The target is a domain-sized sequence from an AraC family transcriptional regulator of Bradyrhizobium. The site considered here spans helices and loops in its latter half, along with its C-terminal tail. The binder is an antibody Fv.

Target sequence: MESFQQIAAEFDLSVSHFSRAFRISTGLPPHRWLLRQRVEVAQQLMTVRELPLAEIAISAGFANQSHFTRVFTAVVGISPGVWRREKLGVSGGDA

Starting design: VH: QVQLLESGAVLARPGTSVKISCKASGFTITNYFMHWVKQRPGQGLEWIGGNIVFVDLTMYDPKFQGRVTITADTSTSTVFMELSSLRSEDTAVYYCARTNRTGFNYWGQGTLVTVSS VL: DIQMTQSPSSLSASVGDRVTITCKASQDIDGELSWYQQKPEKAPKSLIYYATKLRDGVPSRFSGSGSGTDYTLTISSLQPEDFATYYCLQNVQFPYTFGGGTKVEIK

Predicted starting complex, target first:
């Protein structure tokens, strides 16, 4: 899992210069952009994997399910559990 | 269909190590957390740890950290648990189990490990 | 770590009785709770997930309820085959933790 500082260092930029350039090009600070990317990865995992939400969270790079739920809800507007149930029609299957 | 078959019972001496296996059939182990659960005679269930090959991640309960190693061999569809520095309180049945979104949905038959006192 | 306190540790009941088993979590687990039945010398069997959802093939006399930190498994009319030990599990965060179990003995 790469940190923001590691990415900036790979391009020989100070953290402040990279953050400014990143925000100008994407419209978001790098930390907010990375969190949105983690949420997108989680959504992809929920689409193709039959994993418990705690395991989705860890696999998508969140520290725990509590942190994942807060970030996901802030980004998406509904909790991960609600999102999976409503958007994907999660079955009770044992596969 | 889905089946988890564990290796046979083990009798071990204190201070040694044991490695037990869990062979999976009917699904691809790469895509799931594969877990180990301990149960001492007459006592409750205790989660040890789990591994998911897809993202190369292993998690352990802190109580077992440093003494347990969970690994997987995808070519043989087998998950392993190695427990070192065995003590009498390690005498237990060890279950492998798979989770999905509904929790622990498949379990092995259990492996009895007996540590001589 | 989340601690799961399960009660009672054991109970005796007659066929037809209503049985209630509780689990309390040390913090909010947002309904990420499952219930398991274990018979002697057998692996646990999943009964209920997401606190209230019955697994396919589980008799309707089993039900789950609760939210937040407080959860309940109910057997509405106990049958002879329900003799077993019952466990709750939180699967909201690692390490996963089980309740201590409730042994149900049938008279």
């Amino acid at each position: 899992m790469e940190s923001f500082q590691q990415i900036a260092a790979e391009f020989d930029l100070s953290v402040s210069h990279f953050s400014r350039a990143f925000r100008i090009s994407t419209g978001l600070p790098p930390h907010r952009w990375l969190l949105r990317q983690r949420v997108e990865v989680a959504q992809q995992l929920m689409t193709v994997r039959e994993l418990p939400l705690a395991e989705i969270a860890i696999s998508a790079g969140f520290a725990n399910q509590s942190h994942f739920t807060r970030v996901f809800t802030a980004v998406v507007g509904i909790s991960p559990g609600v999102w999976r149930r409503e958007k994907l029609g999660v079955s009770g299957g044992d596969a | 269909q889905v089946q988890l078959l564990e290796s046979g019972a083990v009798l071990a001496r204190p201070g040694t190590s044991v490695k037990i296996s869990c062979k999976a059939s009917g699904f691809t182990i790469t895509n799931y957390f594969m877990h180990w659960v301990k149960q001492r005679p007459g006592q409750g269930l205790e989660w040890i740890g789990g591994n998911i090959v897809f993202v190369d991640l292993t998690m352990y309960d802190p109580k077992f950290q440093g003494r347990v190693t969970i690994t997987a061999d995808t070519s043989t569809s087998t998950v392993f648990m190695e427990l070192s520095s065995l003590r009498s309180e390690d005498t237990a049945v060890y279950y492998c189990a798979r989770t999905n979104r509904t929790g622990f949905n498949y379990w092995g038959q259990g492996t009895l490990v007996t540590v001589s006192s | 770590d989340i601690q799961m306190t399960q009660s009672p540790s054991s109970l005796s009941a007659s066929v037809g009785d209503r049985v209630t088993i509780t689990c309390k979590a040390s913090q909010d687990i947002d309904g990420e709770l499952s219930w398991y039945q274990q018979k002697p010398e057998k692996a646990p069997k999943s009964l209920i997930y997401y606190a209230t959802k019955l697994r396919d093939g589980v008799p309707s006399r089993f039900s789950g309820s609760g939210s937040g930190t407080d959860y309940t498994l109910t057997i509405s009319s106990l049958q002879p085959e329900d003799f077993a030990t019952y466990y709750c599990l939180q699967n909201v965060q690692f390490p996963y933790t089980f309740g201590g179990g409730t042994k149900v003995e049938i008279k």

Residues are numbered sequentially along each chain, not by an antibody scheme. Every structure and binding effect described here is computed, not measured. The starting design has no reliable modelled position on the target, so its contacts are unknown.

## Mutant 1

Heavy-chain N100->I replaces a polar CDR-H3 residue with a branched hydrophobic one. With it, the binder likely ranks below the starting design. Neither docks convincingly, so no contact explains the difference.

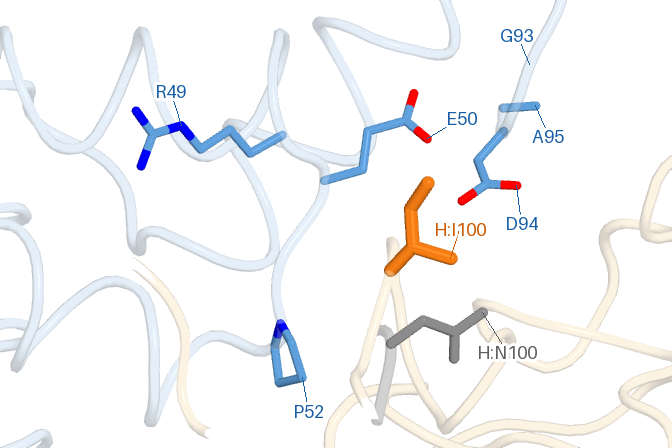
Heavy-chain N100->I near target R49, E50, P52 and G93 to A95, with the old side chain gray, the new one orange and target residues blue. Throughout, dashed lines are the polar contacts of just the one model drawn; some don't hold up in repeat predictions, and the text doesn't count them.

## Mutant 2

Heavy-chain R101->E/light-chain V92->T reverses a charge in CDR-H3 and adds a hydroxyl in CDR-L3. The computed verdict is essentially unchanged binding. The placement remains uncertain, and the starting design stays.

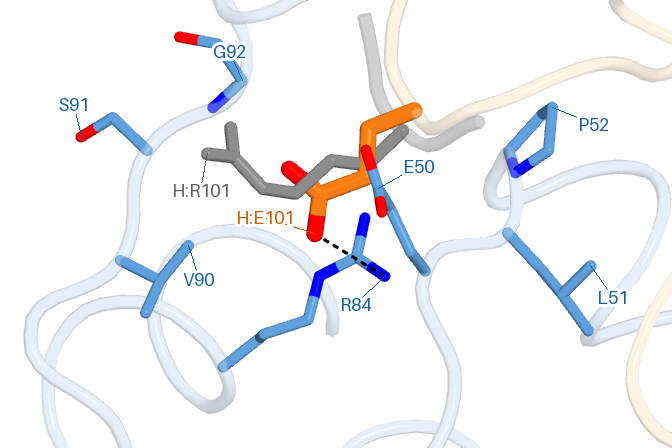
Heavy-chain R101->E with target E50, R84 and nearby residues.

## Mutant 3

Light-chain D56->T removes a negative charge from CDR-L2. In the model, the binder appears to hold the target about as tightly as before, still without a settled position.

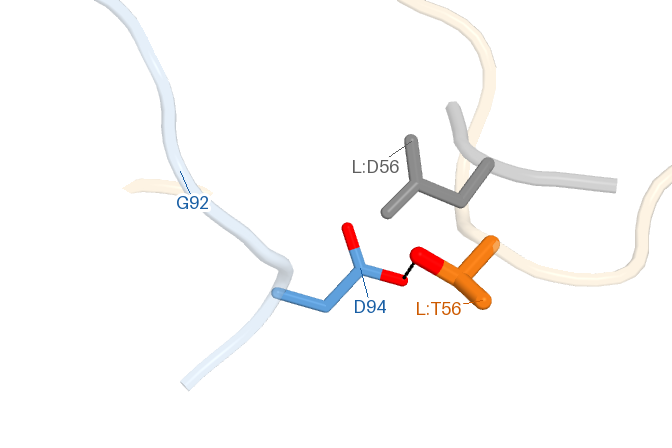
Light-chain D56->T with target G92 and D94.

## Mutant 4

Heavy-chain T99->A/light-chain Y96->A trims a hydroxyl-bearing side chain in each CDR3. The pair seems to diminish predicted affinity, though there are no trustworthy contacts to say why.

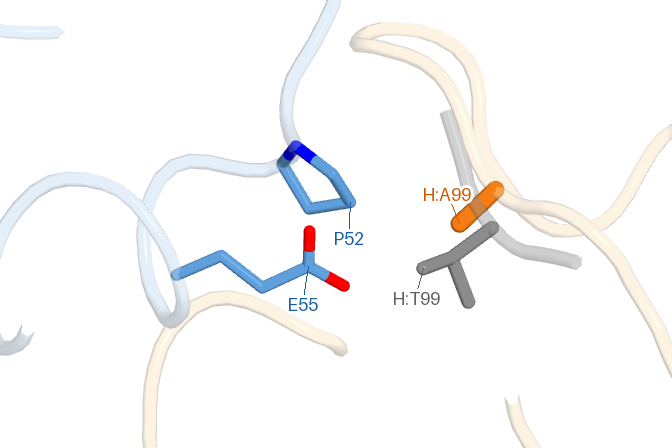
Heavy-chain T99->A with target P52 and E55.

## Mutant 5

Light-chain N91->Q/Y96->R lengthens an amide and swaps an aromatic ring for a positive charge, both in CDR-L3. Modelled binding should weaken. Again, the docking is too uncertain to interpret.

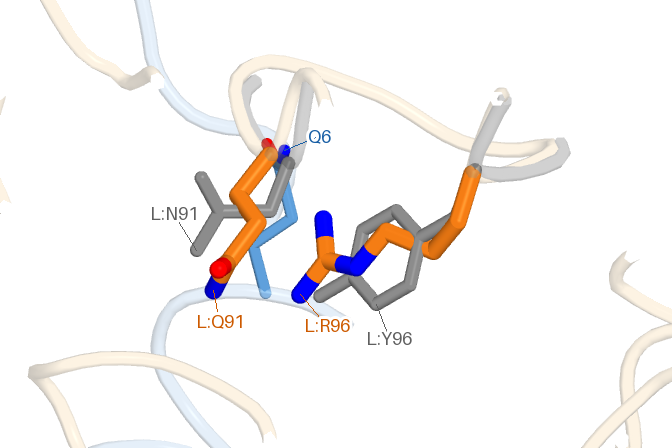
Light-chain N91->Q/Y96->R with target Q6, the old binder overlaid on the new pose.

## Mutant 6

Light-chain Y50->S/N91->W removes a ring from CDR-L2 and adds a large one to CDR-L3. This binder likely ranks below the starting design, and its interface remains undefined.

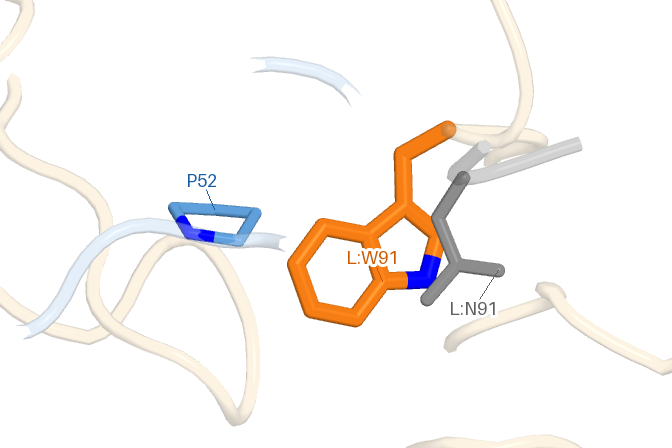
Light-chain N91->W with target P52.

## Mutant 7

Light-chain Y50->F/F94->W drops a hydroxyl in CDR-L2 and enlarges a ring in CDR-L3. The predicted verdict is reduced binding, with no dependable structure to supply a reason.

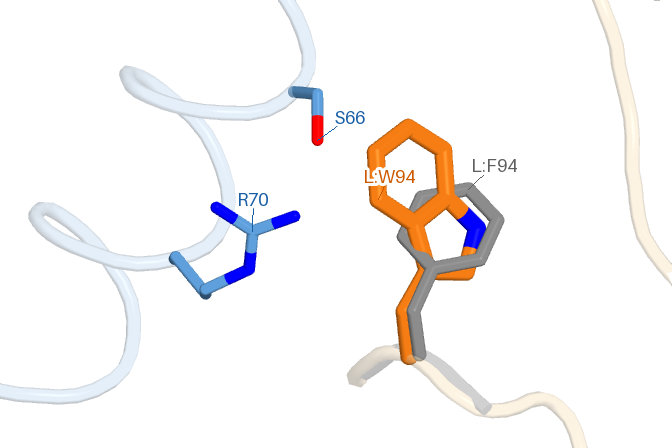
Light-chain F94->W with target S66 and R70, the old binder overlaid on the new pose.

## Mutant 8

Heavy-chain I52->D puts a carboxylate in place of a hydrophobic CDR-H2 side chain. The binder appears to bind more tightly in the model, and this becomes the best design so far.

A credible complex now emerges. Heavy-chain D52 forms a salt bridge with target R49 and a hydrogen bond to target S59. Isoleucine can do neither, so these directional interactions probably help anchor the antibody.

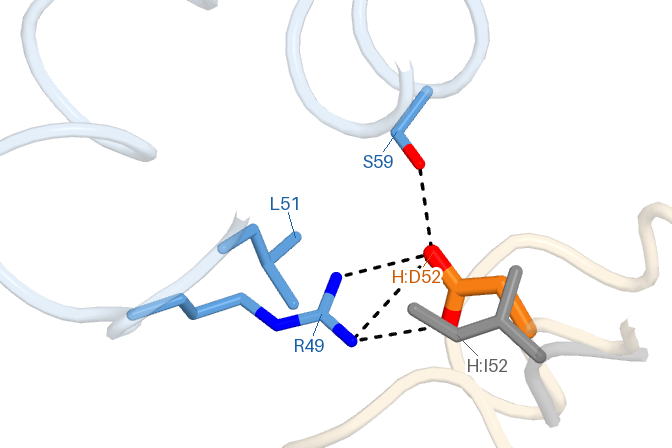
Heavy-chain I52->D with target R49, L51 and S59.

## Mutant 9

Heavy-chain R98->K/light-chain Y96->F alters both CDR3 loops. R98 hydrogen bonds to the backbone of target D94 and A95, while Y96 lies against target A54 and E55 and hydrogen bonds to E55. The changes seem to diminish predicted affinity sharply.

The binder no longer docks convincingly. Phenylalanine lacks the hydroxyl that E55 accepts a bond from, and lysine offers fewer donors than arginine. Either loss could be responsible, however conservative the swaps look.

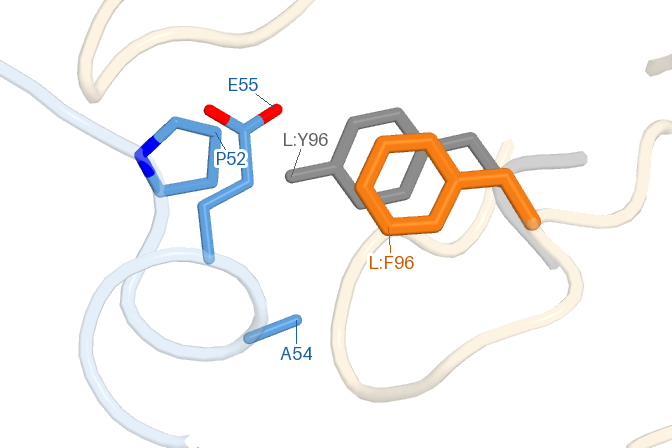
Light-chain Y96->F with target P52, A54 and E55.

## Mutant 10

Heavy-chain N31->E/Y32->G changes CDR-H1, where the backbone of N31 hydrogen bonds to target R49 and Y32 rests on target A95. Predicted binding should persist about unchanged, and the pair is not kept.

Both new residues bond to R49 through their backbones, but heavy-chain R98 and N100 lose hydrogen bonds to the target's tail. Gain and loss may cancel.

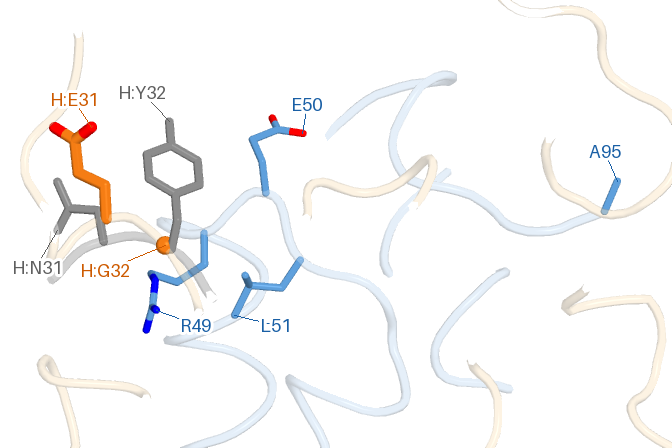
Heavy-chain N31->E/Y32->G with target R49, E50, L51 and A95.

## Mutant 11

Heavy-chain N31->D/L57->I revisits the backbone bond to target R49 and reshapes a CDR-H2 side chain touching target I58. The binder likely ranks above the best design so far, and both changes carry forward.

Both contacts survive. Heavy-chain F33 gains packing against target L51, while heavy-chain N105 loses a bond to the backbone of target D94. A snugger hydrophobic fit or extra negative charge near R49 could explain the gain, although D31 shows no salt bridge.

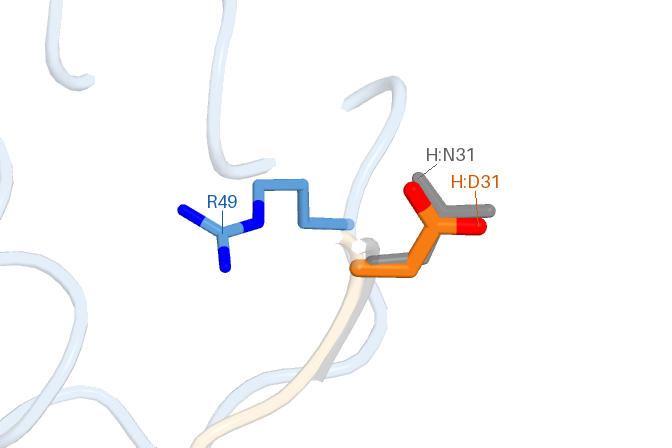
Heavy-chain N31->D with target R49.

## Mutant 12

Heavy-chain R101->G/light-chain Y50->L removes two large side chains. R101 holds target E50 by a salt bridge and a backbone-to-backbone bond, bonds to the backbone of target G89, and touches target S91 and the like-charged R84. Y50 leans on target V90. The computed verdict is greatly reduced binding.

The defined placement disappears. Losing the arginine's network is a plausible cause, but Y50 changes too. R101->E was tolerated in mutant 2, so any need for arginine may arise only once the binder is anchored.

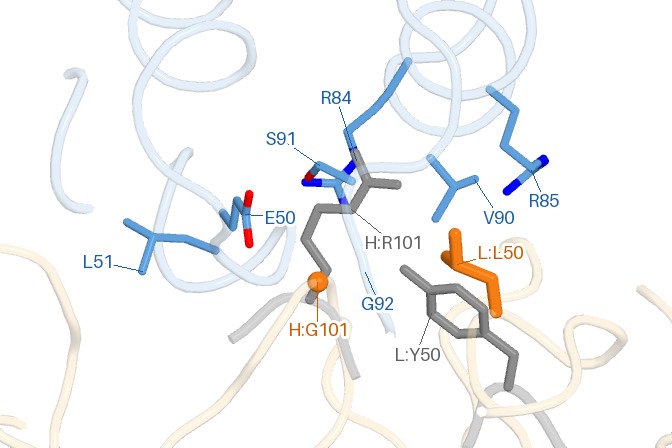
Heavy-chain R101->G/light-chain Y50->L with target E50, R84, V90 and nearby residues.

## Mutant 13

Heavy-chain D31->S/light-chain D56->S removes two negative charges. D31 has its backbone bond to target R49, and D56 has no consistent partner. The modelled binder appears to bind less tightly.

S31 keeps the bond, S56 grazes target D94, and heavy-chain T102 gains a bond to the backbone of target G93. These contacts do not explain the drop. Since D56->T was neutral earlier, weaker attraction to R49 is one possibility.

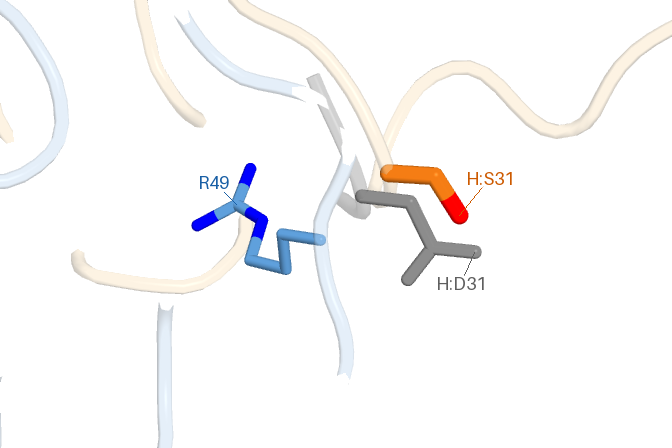
Heavy-chain D31->S with target R49.

## Mutant 14

Heavy-chain D31->S/T99->P pairs the same serine with a CDR-H3 change. T99 sits against target P52 and hydrogen bonds to target E55. The pair seems to cut predicted affinity severely.

P99 still touches P52 but loses the E55 bond. Heavy-chain N100 and T102 come away from target E50 and G93, and CDR-H1 packing rearranges. The fall exceeds that of mutant 13, which suggests that proline adds damage by removing a hydroxyl and constraining the loop.

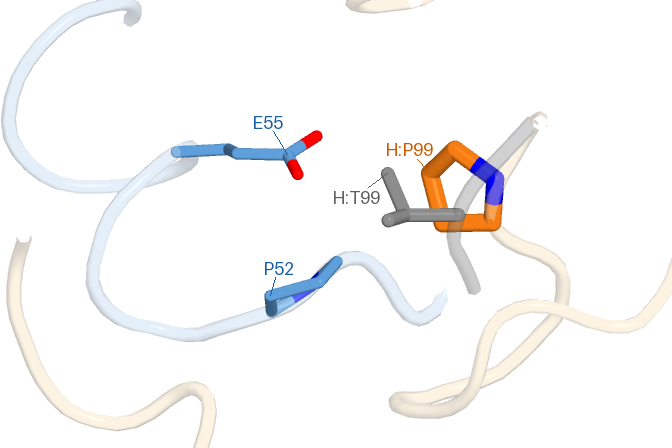
Heavy-chain T99->P with target P52 and E55.

## Mutant 15

Light-chain F94->M replaces a CDR-L3 ring that covers target A54, E55 and I58. With this change, computed binding should weaken.

Methionine retains only the E55 contact. A broad, rigid ring probably suits this helix face better than a flexible chain. Size alone may not suffice, since tryptophan here was part of the weaker mutant 7.

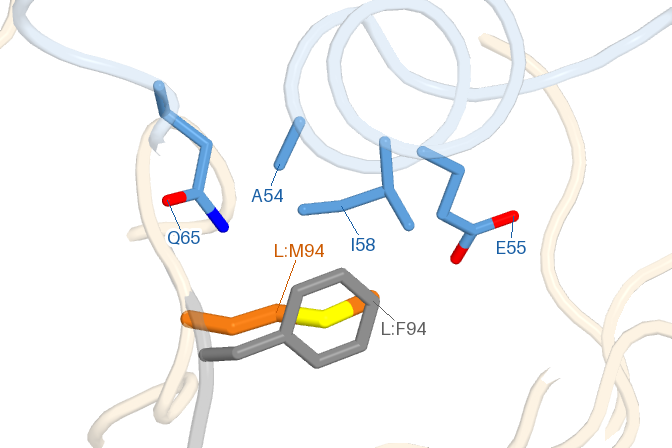
Light-chain F94->M with target A54, E55, I58 and Q65.

## Mutant 16

Heavy-chain T102->L/light-chain N91->V makes two polar positions hydrophobic. T102 rests on target G93, and N91 only brushes target P52 and A54. The binder likely ranks below the best design so far.

V91 now packs against P52 and light-chain Y49 bonds to the backbone of target S91, but L102 merely grazes the tail. Heavy-chain T30, V55 and M59 lose their contacts with target R49, S59 and I58, respectively. The local gains may come at the cost of the heavy chain's seating.

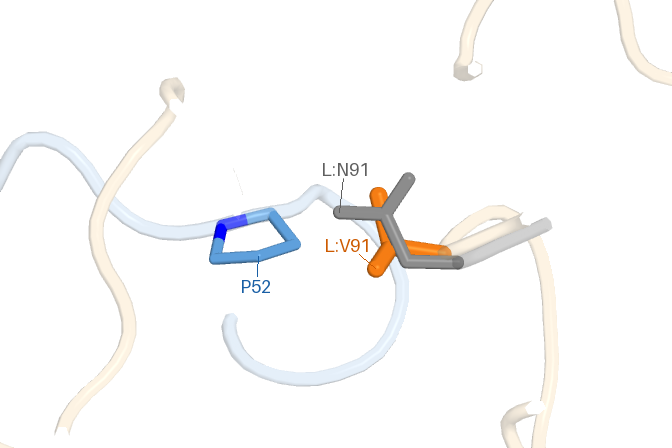
Light-chain N91->V with target P52.

## Mutant 17

Light-chain V92->Y/Q93->D changes two CDR-L3 residues that scarcely reach target A54 and Q65. The predicted verdict is improved binding, and both changes are kept.

Y92 lies against target Q65, bonds to it through its own backbone, and hydrogen bonds to target S66. D93 only skims target A54, N64 and Q65. Tyrosine's reach and polarity offer the likelier explanation, though neither change is tested alone.

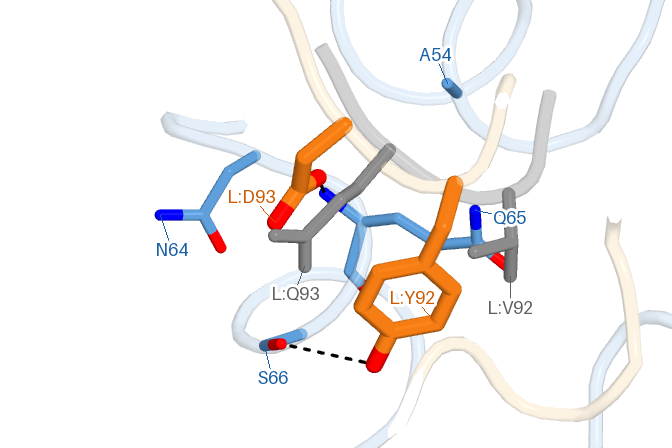
Light-chain V92->Y/Q93->D with target A54, N64, Q65 and S66.

## The final design and the target's preferences

The best design overall is mutant 17, carrying heavy-chain N31->D/I52->D/L57->I and light-chain V92->Y/Q93->D. It is predicted to bind far better than the starting design, with moderate confidence in the interface.

Final design: VH: QVQLLESGAVLARPGTSVKISCKASGFTITDYFMHWVKQRPGQGLEWIGGNDVFVDITMYDPKFQGRVTITADTSTSTVFMELSSLRSEDTAVYYCARTNRTGFNYWGQGTLVTVSS VL: DIQMTQSPSSLSASVGDRVTITCKASQDIDGELSWYQQKPEKAPKSLIYYATKLRDGVPSRFSGSGSGTDYTLTISSLQPEDFATYYCLQNYDFPYTFGGGTKVEIK

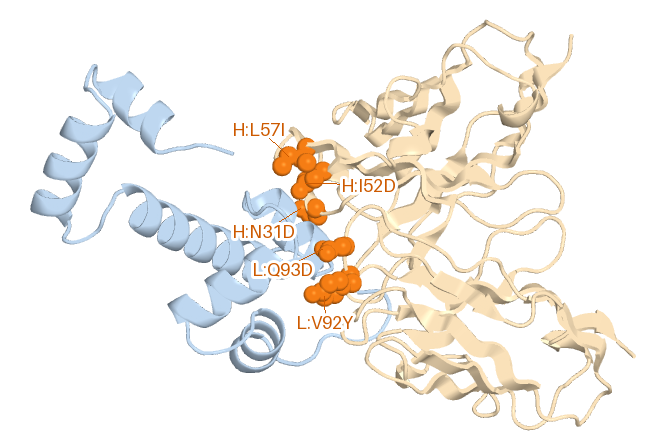
The final complex, with the target pale blue, the binder pale orange and side chains that differ from the start as orange spheres.

The predictions favor an acid at heavy-chain 52, bridging target R49 and S59, and this is the only gain traced to a single change. Aspartate at heavy-chain 31 may help nearby. Target E55 takes hydrogen bonds from heavy-chain H35 and T99 and light-chain Y96, while target E50 pairs with heavy-chain R101.

Around these polar contacts, the models favor hydrophobic cover: heavy-chain F33 on target L51, heavy-chain I57 and M59 on target I58, and light-chain F94 across target A54, E55 and I58. Tyrosine at light-chain 92 extends the interface to target Q65 and S66.

The predictions argue against methionine at light-chain 94 and, from paired changes only, against removing the hydroxyls that meet E55, putting proline or glycine at heavy-chain 99 or 101, or replacing light-chain Y50 or N91. Added contacts with the target's glycine-rich tail do not appear to make up for losses elsewhere.